Q: The target is a YdhG-like domain-containing protein from Actinomycetes, and the binder is a nanobody.

Target sequence: MAEKPPDSVDEYLAAFPAEERAVLEEIRQTIRRAAPTAVESISYGMPTFSVQGHSLLYFAGWKHHVAVYAIPTMSPALEKELVNFRKAKDTLNFPLTRPMPYDLIDRLTRAVIDLRGSTQR

Starting design: EVQLVESGGGVVQPGGSLRLSCAASGFTVSAYAAAWYRQAAGIERELIASIWYHRPKFYVDSVKGRFTISRDNSENTMYLQMNSLRAEDTGLYYCARQDELVPGKFYWGQGTLVTVSS

This is the structural model for those sequences.
């Protein structure tokens, strides 16, 4: 963001060191599998997934963590799993110094999709 | 509390040099992308240079080769060395840092004025 925005998620990821890039790439693929109809793009200089023109979520690599944004309050059961990652109302931080919880990210993404579908009804 | 304080602006002749400083508090400069923006009268702020821990430094074409962004982690300070200044470089210079918790939010300094006049 502090420079010319990347044109694509590929370009964004290419800027990271190999170990961090692999983690971010797996997060990207985890979200893609959970949201097969989402379109990926760049907003605010970071990878963005959208469904029918509405943002689903964003993620970004930071020096010591990956942030996932636009994650509203989830079910009580899921929130118990998220409690140590919540850093702001709609923001989760996942430390890069620990195994990345790809399964949790998969379930989060599916839950956000379900939540948005139910609010449409 | 995140704060950024610019200093080092002033009046110089074309061809002159200035060094701007951006003193940071409430965060470690080396852990974040940081940037210099400039704002001429009646124009939106323009990104002119940035520094990041894992990417090459960025410069907009109009300052490339004349300006150098740098940081001193021991002083928690970012710098902009401006050489071969031109009248078009006149403006208010801000340092900025992107907020890590809220997409699109930035922390800004108060700005330091650079006037290049013949």
């Amino acid at each position: 963001m502090a420079e010319k925005p990347p044109d694509s998620v590929d370009e964004y990821l290419a800027a990271f060191p190999a170990e961090e890039r692999a983690v971010l790439e797996e997060i990207r693929q985890t979200i893609r599998r959970a949201a097969p109809t989402a379109v990926e793009s760049i907003s605010y200089g970071m990878p963005t997934f959208s469904v029918q023109g509405h943002s689903l979520l964003y993620f970004a690599g930071w020096k010591h963590h990956v942030a996932v944004y636009a994650i509203p309050t989830m079910s009580p059961a899921l929130e118990k799993e998220l409690v140590n990652f919540r850093k702001a109302k709609d923001t989760l931080n996942f430390p890069l110094t620990r195994p990345m919880p790809y399964d949790l990210i998969d379930r989060l993404t599916r839950a956000v999709i379900d939540l948005r579908g139910s609010t449409q009804r | 509390e995140v704060q950024l304080v610019e200093s080092g602006g002033g009046v110089v002749q074309p061809g002159g040099s200035l060094r701007l400083s951006c003193a940071a508090s409430g965060f470690t400069v080396s852990a974040y992308a940081a940037a210099w923006y400039r704002q001429a009268a009646g124009i939106e702020r323009e990104l002119i240079a940035s520094i990041w821990y894992h990417r090459p430094k960025f410069y907009v074409d109009s300052v490339k080769g004349r300006f150098t962004i740098s940081r001193d982690n021991s002083e928690n300070t970012m710098y902009l060395q401006m050489n071969s200044l031109r009248a078009e470089d006149t403006g208010l210079y801000y340092c900025a840092r992107q907020d890590e918790l809220v997409p699109g939010k930035f922390y800004w300094g108060q700005g330091t004025l650079v006037t290049v006049s013949s």

How does this design sit on the target?

A: Every structure and binding effect here is computed, not measured. Residues are numbered sequentially along each chain, not by an antibody scheme.

Target Trp62 is a hub, touched by binder Tyr32 in CDR1, Trp52 and Tyr53 in CDR2, and Gln98 and Glu100 in CDR3. CDR2 also reaches target Glu3, Lys4 and Ala15 through Pro17. CDR3 hydrogen-bonds to target Tyr44, Tyr69 and Thr91.

Q: What does p.Tyr53Arg + p.Arg55Lys + p.Asp99Thr do to the nanobody?

A: Tyr53 lies against target Trp62 and Lys63, Arg55 touches target Ala15 and forms a salt bridge with Glu3, and Asp99 grazes target Trp62. Predicted binding is much weaker, so the start remains the parent, the best design so far. No reliable pose emerges. Losing the aromatic ring may matter, but the three effects cannot be separated.

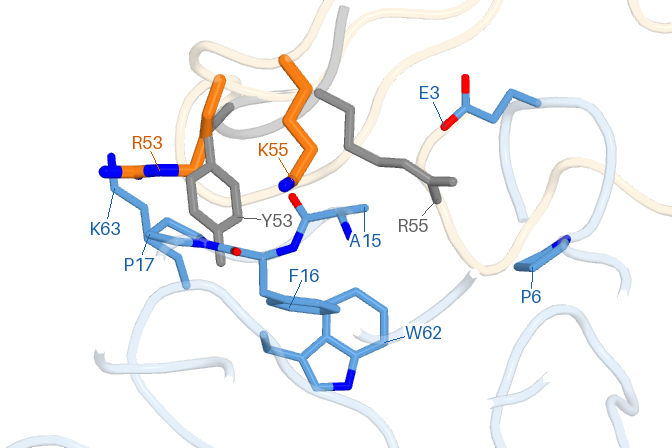
Replacements p.Tyr53Arg + p.Arg55Lys are laid onto the parent's pose near target Glu3, Ala15, Trp62 and Lys63, with old side chains gray, new ones orange and target residues blue. Only one of the repeated predictions is pictured each time, with dashes for its possible hydrogen bonds; some don't hold up in repeat predictions, and the text doesn't count them.

Q: What about p.Ala33Asn?

A: Ala33 in CDR1 only brushes target Ala2. This design is predicted to bind more tightly and becomes the parent. Asn33 has no consistent partner, and binder Gln98 loses its hydrogen bond to the target Tyr44 backbone, so the contacts do not explain the gain.

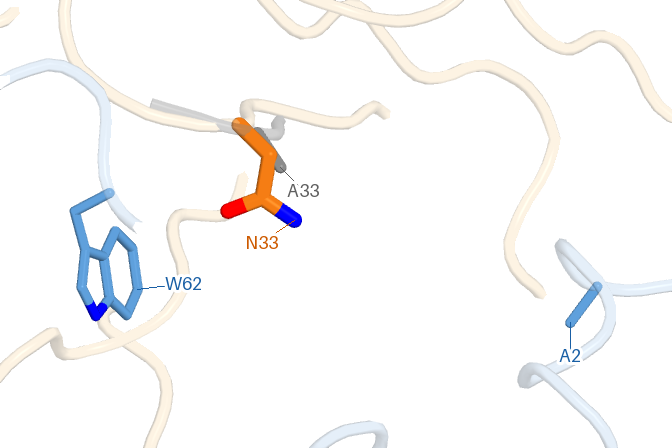
Replacement p.Ala33Asn is shown with target Ala2 and Trp62.

Q: How does p.Trp52Gln fare?

A: In this parent, Trp52 makes only glancing contact with target Gly61. The replacement is computed to be strongly unfavorable and is dropped. Gln52 skims target Ala2 and Glu3, while binder Tyr53 loses a hydrogen bond to target Glu20. The large indole may help hold CDR2 in shape.

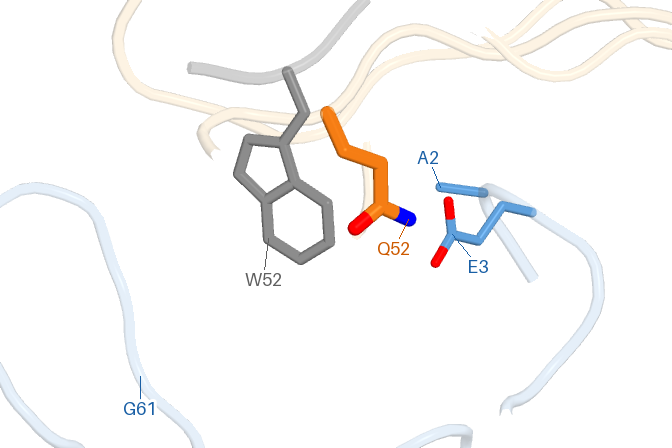
Replacement p.Trp52Gln appears with target Ala2, Glu3 and Gly61.

Q: And p.Leu101Phe, in CDR3?

A: Leu101 rests on target Ala88, and its backbone hydrogen-bonds to target Thr91. Predicted binding is weaker, so leucine stays. Phe101 keeps that bond and touches target Lys87, Ala88 and Thr91, but binder Glu100 loses a hydrogen bond to target His65, and binder Phe58 leaves target Glu3. Fitting the ring may displace other parts of the interface.

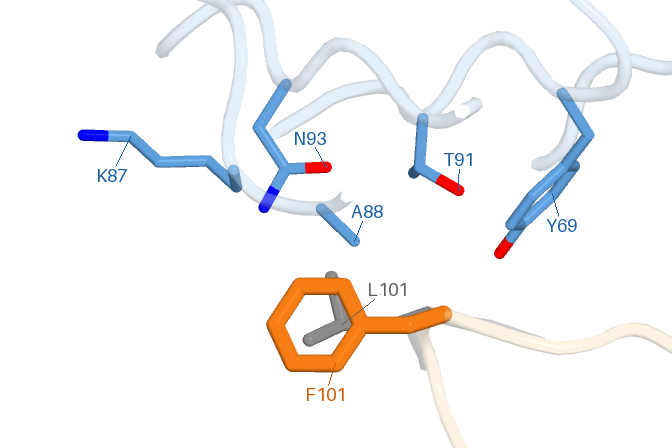
Replacement p.Leu101Phe is drawn with target Lys87, Ala88 and Thr91.

Q: What happens with p.Glu100Trp?

A: Glu100 lies against target Trp62 and hydrogen-bonds to target His65 and, through its backbone, Tyr69. The replacement is predicted to destabilize the complex greatly and is not kept. The binder cannot be placed with confidence; an indole may be too bulky for this spot.

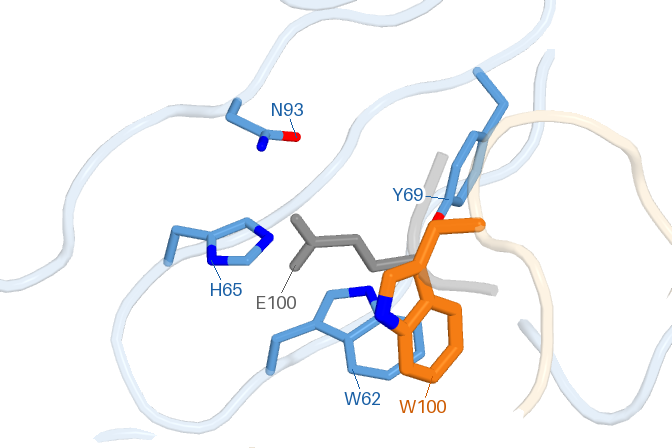
Replacement p.Glu100Trp is laid onto the parent's pose beside target Trp62, His65 and Tyr69.

Q: What does p.Pro103Trp do?

A: Pro103 in CDR3 nestles against target Tyr44, Met46 and Tyr69. The design is predicted to bind far more weakly, so proline stays. The new pose is uncertain, but a compact ring that restrains the backbone probably suits this hydrophobic patch better.

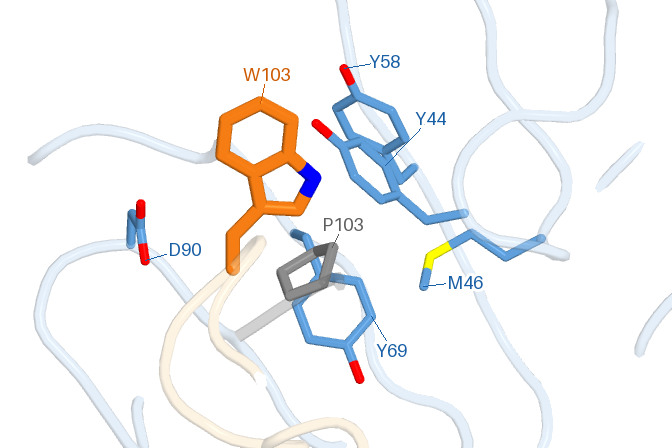
Replacement p.Pro103Trp is shown with target Tyr44, Met46 and Tyr69.

Q: How about p.Phe58Tyr?

A: Phe58 in CDR2 touches target Ala2 and Glu3. Predicted binding is essentially unchanged, and the parent stands. Tyr58 has no lasting target contact, while binder Tyr37 gains a hydrogen bond to the target Met1 backbone. In this pose, the loss and gain may offset each other.

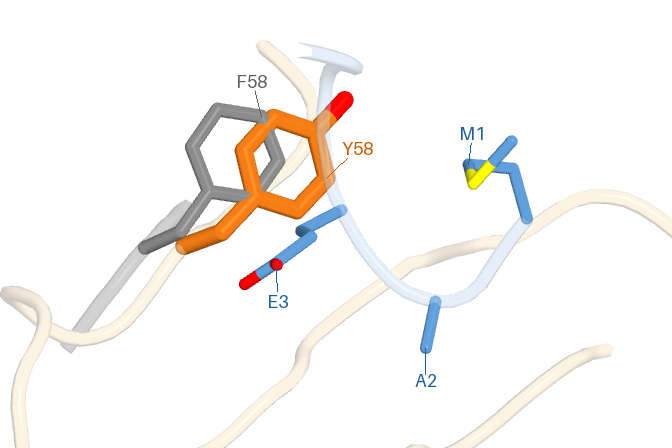
Replacement p.Phe58Tyr appears with target Met1, Ala2 and Glu3.

Q: What comes of p.Pro56Lys?

A: Pro56 in CDR2 has no regular contact with the target. Predicted binding is much stronger, and this becomes the parent. Lys56 forms a salt bridge with target Glu3 and touches Ala15.

The pose also shifts: binder Trp52 settles on target Pro6 and Tyr12, and binder Asn33 takes over from Tyr32 against target Trp62. Hydrogen bonds from binder Tyr53 and Glu100 to target Glu20 and His65, respectively, are lost. Both the charge pair and release from proline's backbone restraint plausibly help CDR2 seat itself.

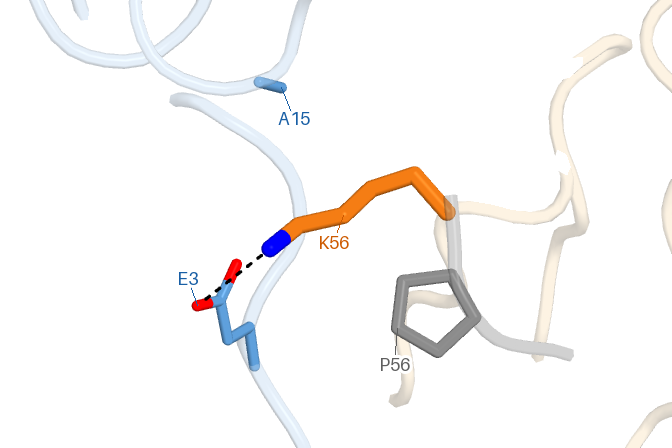
Replacement p.Pro56Lys is drawn with target Glu3 and Ala15.

Q: And p.Ala31Asp + p.Arg55Gly + p.Asp99Ile?

A: Ala31 grazes target Lys63, Arg55 now has no persistent partner, and Asp99 brushes target Trp62. The combination is computed to be favorable, and all three pass into the parent. Asp31 lies against target Lys63 in a salt bridge, whereas Gly55 and Ile99 make no stable target contact. Binder Lys56 leaves target Ala15, and a hydrogen bond from binder Gln98 to the target Tyr44 backbone is lost. The salt bridge is a plausible cause of the gain, though no replacement can be credited alone.

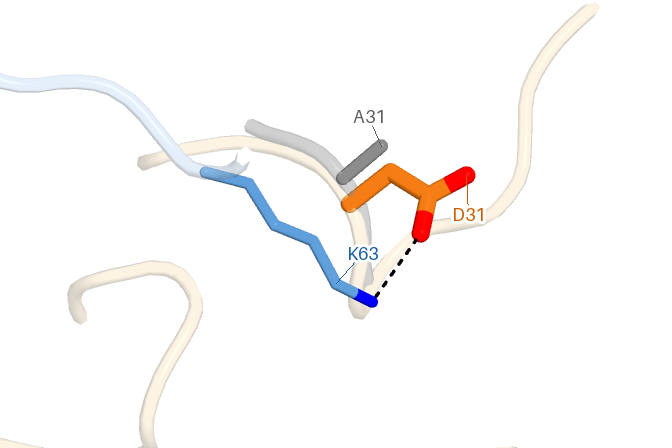
Replacement p.Ala31Asp is shown with target Lys63.

Q: How does p.Pro103Val fare?

A: Pro103 still sits against target Tyr44, Met46 and Tyr69. Valine is predicted to destabilize the complex markedly and is rejected. Of those partners it keeps only Tyr69. Binder Ile99 and Val102 move onto target Tyr69 and Tyr44, but binder Glu100 loses its hold on target Trp62 and Tyr69. This rearrangement suggests that proline sets the loop's shape, which hydrophobicity alone cannot do.

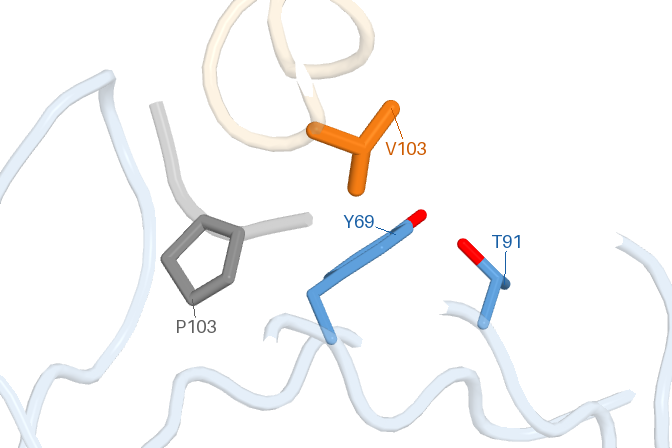
Replacement p.Pro103Val appears with target Tyr69 and Thr91, the old binder laid onto the new pose.

Q: What about p.Glu100Ile?

A: Glu100 now rests against target Trp62 and His65, its backbone bonded to target Tyr69. The design is predicted to bind much more weakly, so glutamate stays. Ile100 retains the backbone bond and target Trp62, but not His65. A flexible acidic side chain probably suits the histidine's surroundings better than a hydrophobic one.

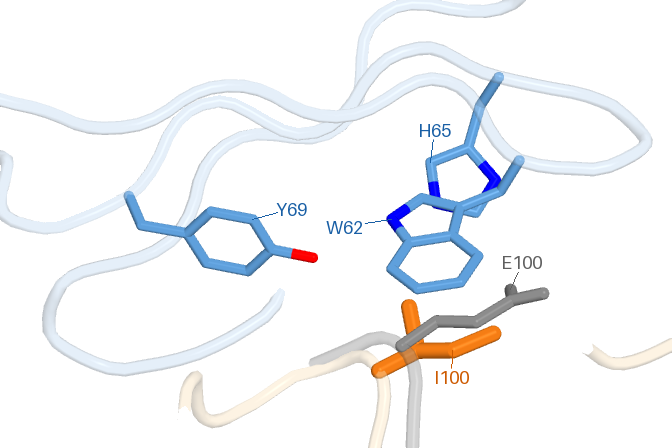
Replacement p.Glu100Ile is drawn with target Trp62, His65 and Tyr69.

Q: What happens with p.Asp31Gly + p.His54Gly + p.Leu101His?

A: Asp31 pairs with target Lys63. His54 touches target Pro17 and hydrogen-bonds to the Ala15 backbone, while Leu101 touches target Lys87 and bonds through its backbone to Thr91. Together the replacements are computed to be highly unfavorable, and none is kept. There is no dependable pose. Removing two contacting side chains and making a third polar could each contribute.

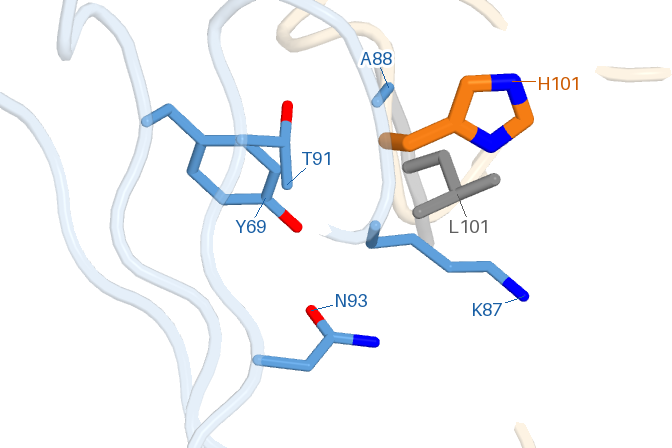
Replacement p.Leu101His is shown with target Lys87, Ala88 and Thr91.

Q: And p.Phe58His?

A: Phe58 now spreads across target Glu3, Lys4, Pro5, Pro6 and Ala15. Predicted binding is far weaker, and the parent is retained. His58 keeps only target Lys4, Pro5 and Pro6. A smaller, more polar ring likely covers this proline-rich surface less well.

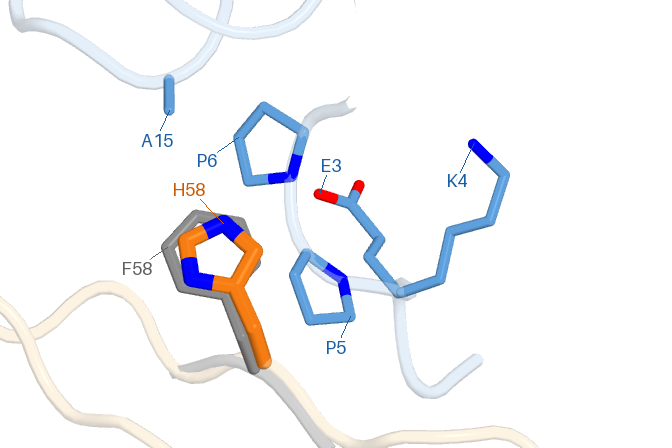
Replacement p.Phe58His appears with target Glu3 through Pro6 and Ala15.

Q: What does p.Asp31Arg do?

A: Asp31 holds the salt bridge to target Lys63. With arginine, the design is predicted to bind much more weakly and is set aside. Arg31 merely skims target Lys63 and His64, and binder Leu101 loses target Lys87. Reversing the charge probably turns attraction to the lysine into repulsion.

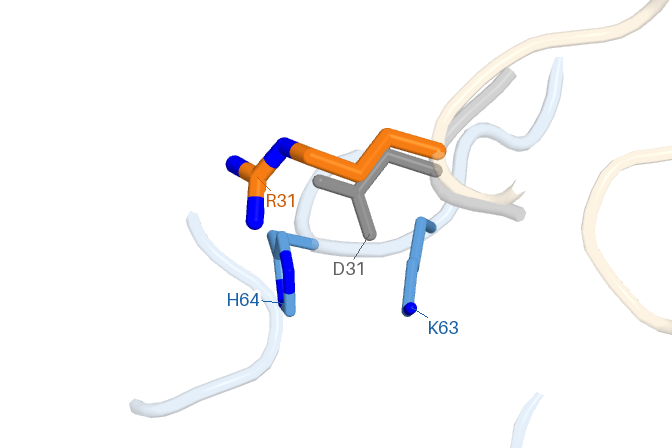
Replacement p.Asp31Arg is drawn with target Lys63 and His64.

Q: How about p.Asn33Trp?

A: Asn33 lies against target Trp62. The replacement is predicted to destabilize the complex severely, so asparagine stays. No trustworthy pose is available, but there may be no room for a second indole beside the target's own.

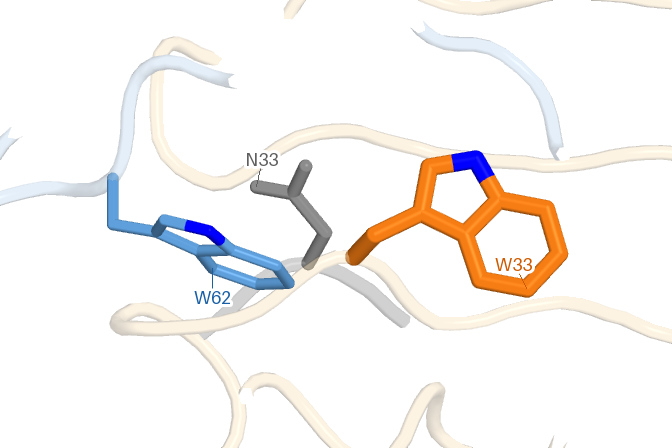
Replacement p.Asn33Trp is shown with target Trp62.

Q: What comes of p.Lys57Gln?

A: Lys57 in CDR2 only just reaches target Glu3. Predicted binding is about the same, and lysine is retained. Gln57 makes the same marginal contact, suggesting that the charge here contributes little.

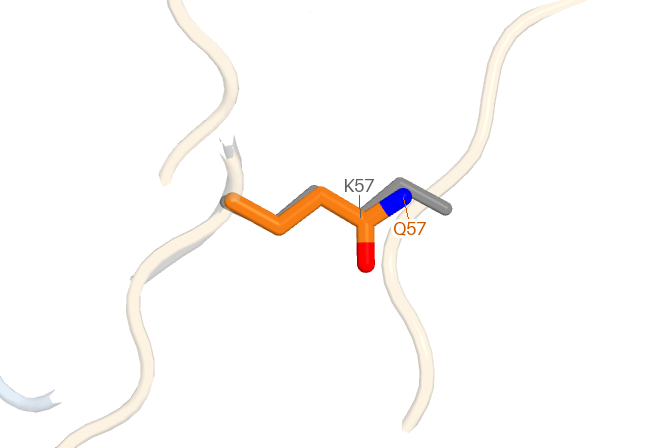
Replacement p.Lys57Gln is shown, with no target residue near enough to draw.

Q: And p.Ser30Glu?

A: Ser30 in CDR1 brushes target Lys63. The replacement is computed to be roughly neutral and is not carried forward. Glu30 also just grazes that lysine, without a salt bridge. Being near an opposite charge is apparently not enough.

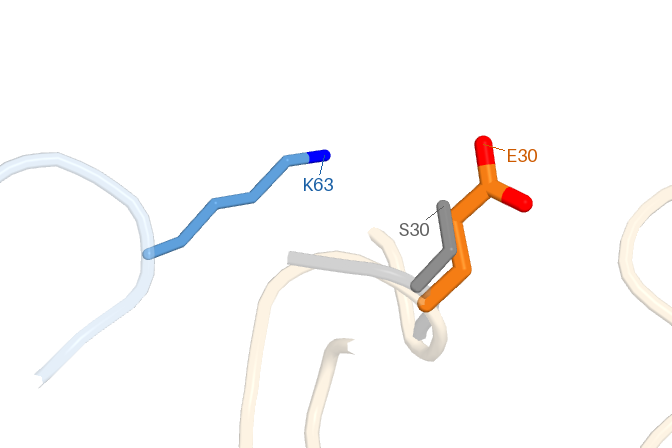
Replacement p.Ser30Glu appears with target Lys63.

Q: What does p.Phe58Tyr do in the current parent?

A: Phe58 covers target Glu3 through Pro6, plus Ala15. Here predicted binding is much weaker, so phenylalanine stays. Tyr58 loses target Ala15 but keeps the rest. The same replacement is neutral before the pose shifts, so the ring's now closer fit may leave little room for a hydroxyl.

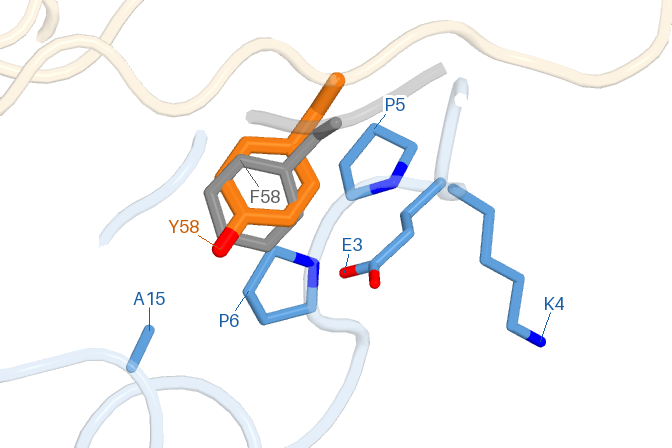
Replacement p.Phe58Tyr is drawn with target Glu3 through Pro6 and Ala15.

Q: How does p.Trp52Tyr fare?

A: Trp52 sits against target Pro6, Tyr12, Ala15 and Phe16. Tyrosine is computed to be strongly unfavorable and is discarded. It keeps only Tyr12 from that group and adds a hydrogen bond to the target Gly45 backbone. Binder His54 trades its hydrogen bond for packing on target Ala15 and Phe16, and binder Leu101 leaves target Lys87. The new contacts apparently cannot make up for the indole's broad hydrophobic face.

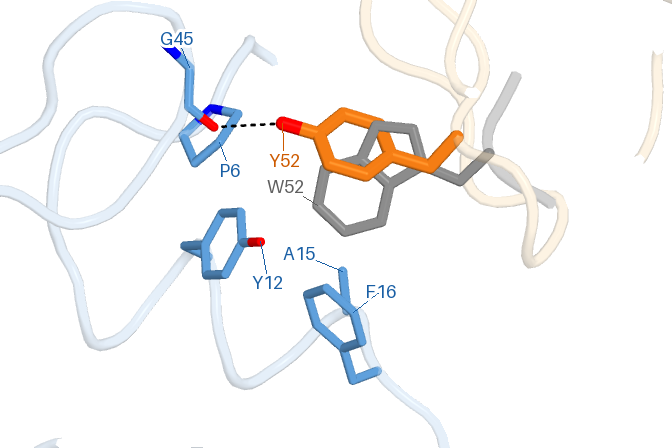
Replacement p.Trp52Tyr is shown with target Pro6, Tyr12, Ala15, Phe16 and Gly45.

Q: Which design ranks highest overall?

A: The one carrying p.Ala31Asp + p.Ala33Asn + p.Arg55Gly + p.Pro56Lys + p.Asp99Ile. It is predicted to bind far more tightly than the start, with a confidently modelled interface.

Its sequence: EVQLVESGGGVVQPGGSLRLSCAASGFTVSDYNAAWYRQAAGIERELIASIWYHGKKFYVDSVKGRFTISRDNSENTMYLQMNSLRAEDTGLYYCARQIELVPGKFYWGQGTLVTVSS

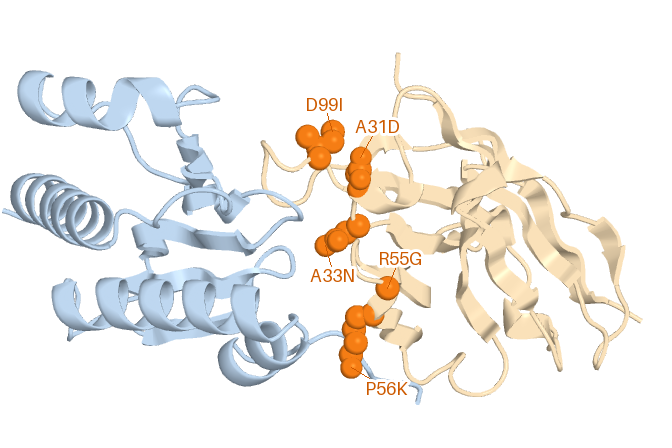
The whole final complex is shown with the target pale blue, the binder pale orange and side chains that differ from the start as orange spheres.

Q: What does this target want from a binder?

A: In CDR2, the predictions favor broad hydrophobic rings: Trp52 against target Pro6, Tyr12, Ala15 and Phe16, and Phe58 along the target's N-terminal stretch. They also favor well-placed charges, with binder Lys56 meeting target Glu3 and binder Asp31 meeting target Lys63. Around target Trp62, they prefer a modest Asn33 and an acidic Glu100 in the binder. Further along CDR3, they favor Leu101 beside target Lys87 and a rigid Pro103 on target Tyr44, Met46 and Tyr69. Binder Tyr53 and His54 also line the interface, though neither is varied alone.

The predictions argue against tryptophan at binder positions 33, 100 and 103, isoleucine at 100, phenylalanine at 101, valine at 103 and a positive charge at 31. Peripheral positions 30 and 57 tolerate the replacements tried, but once the rings at 52 and 58 are closely seated, even a swap to a similar aromatic is computed to be costly.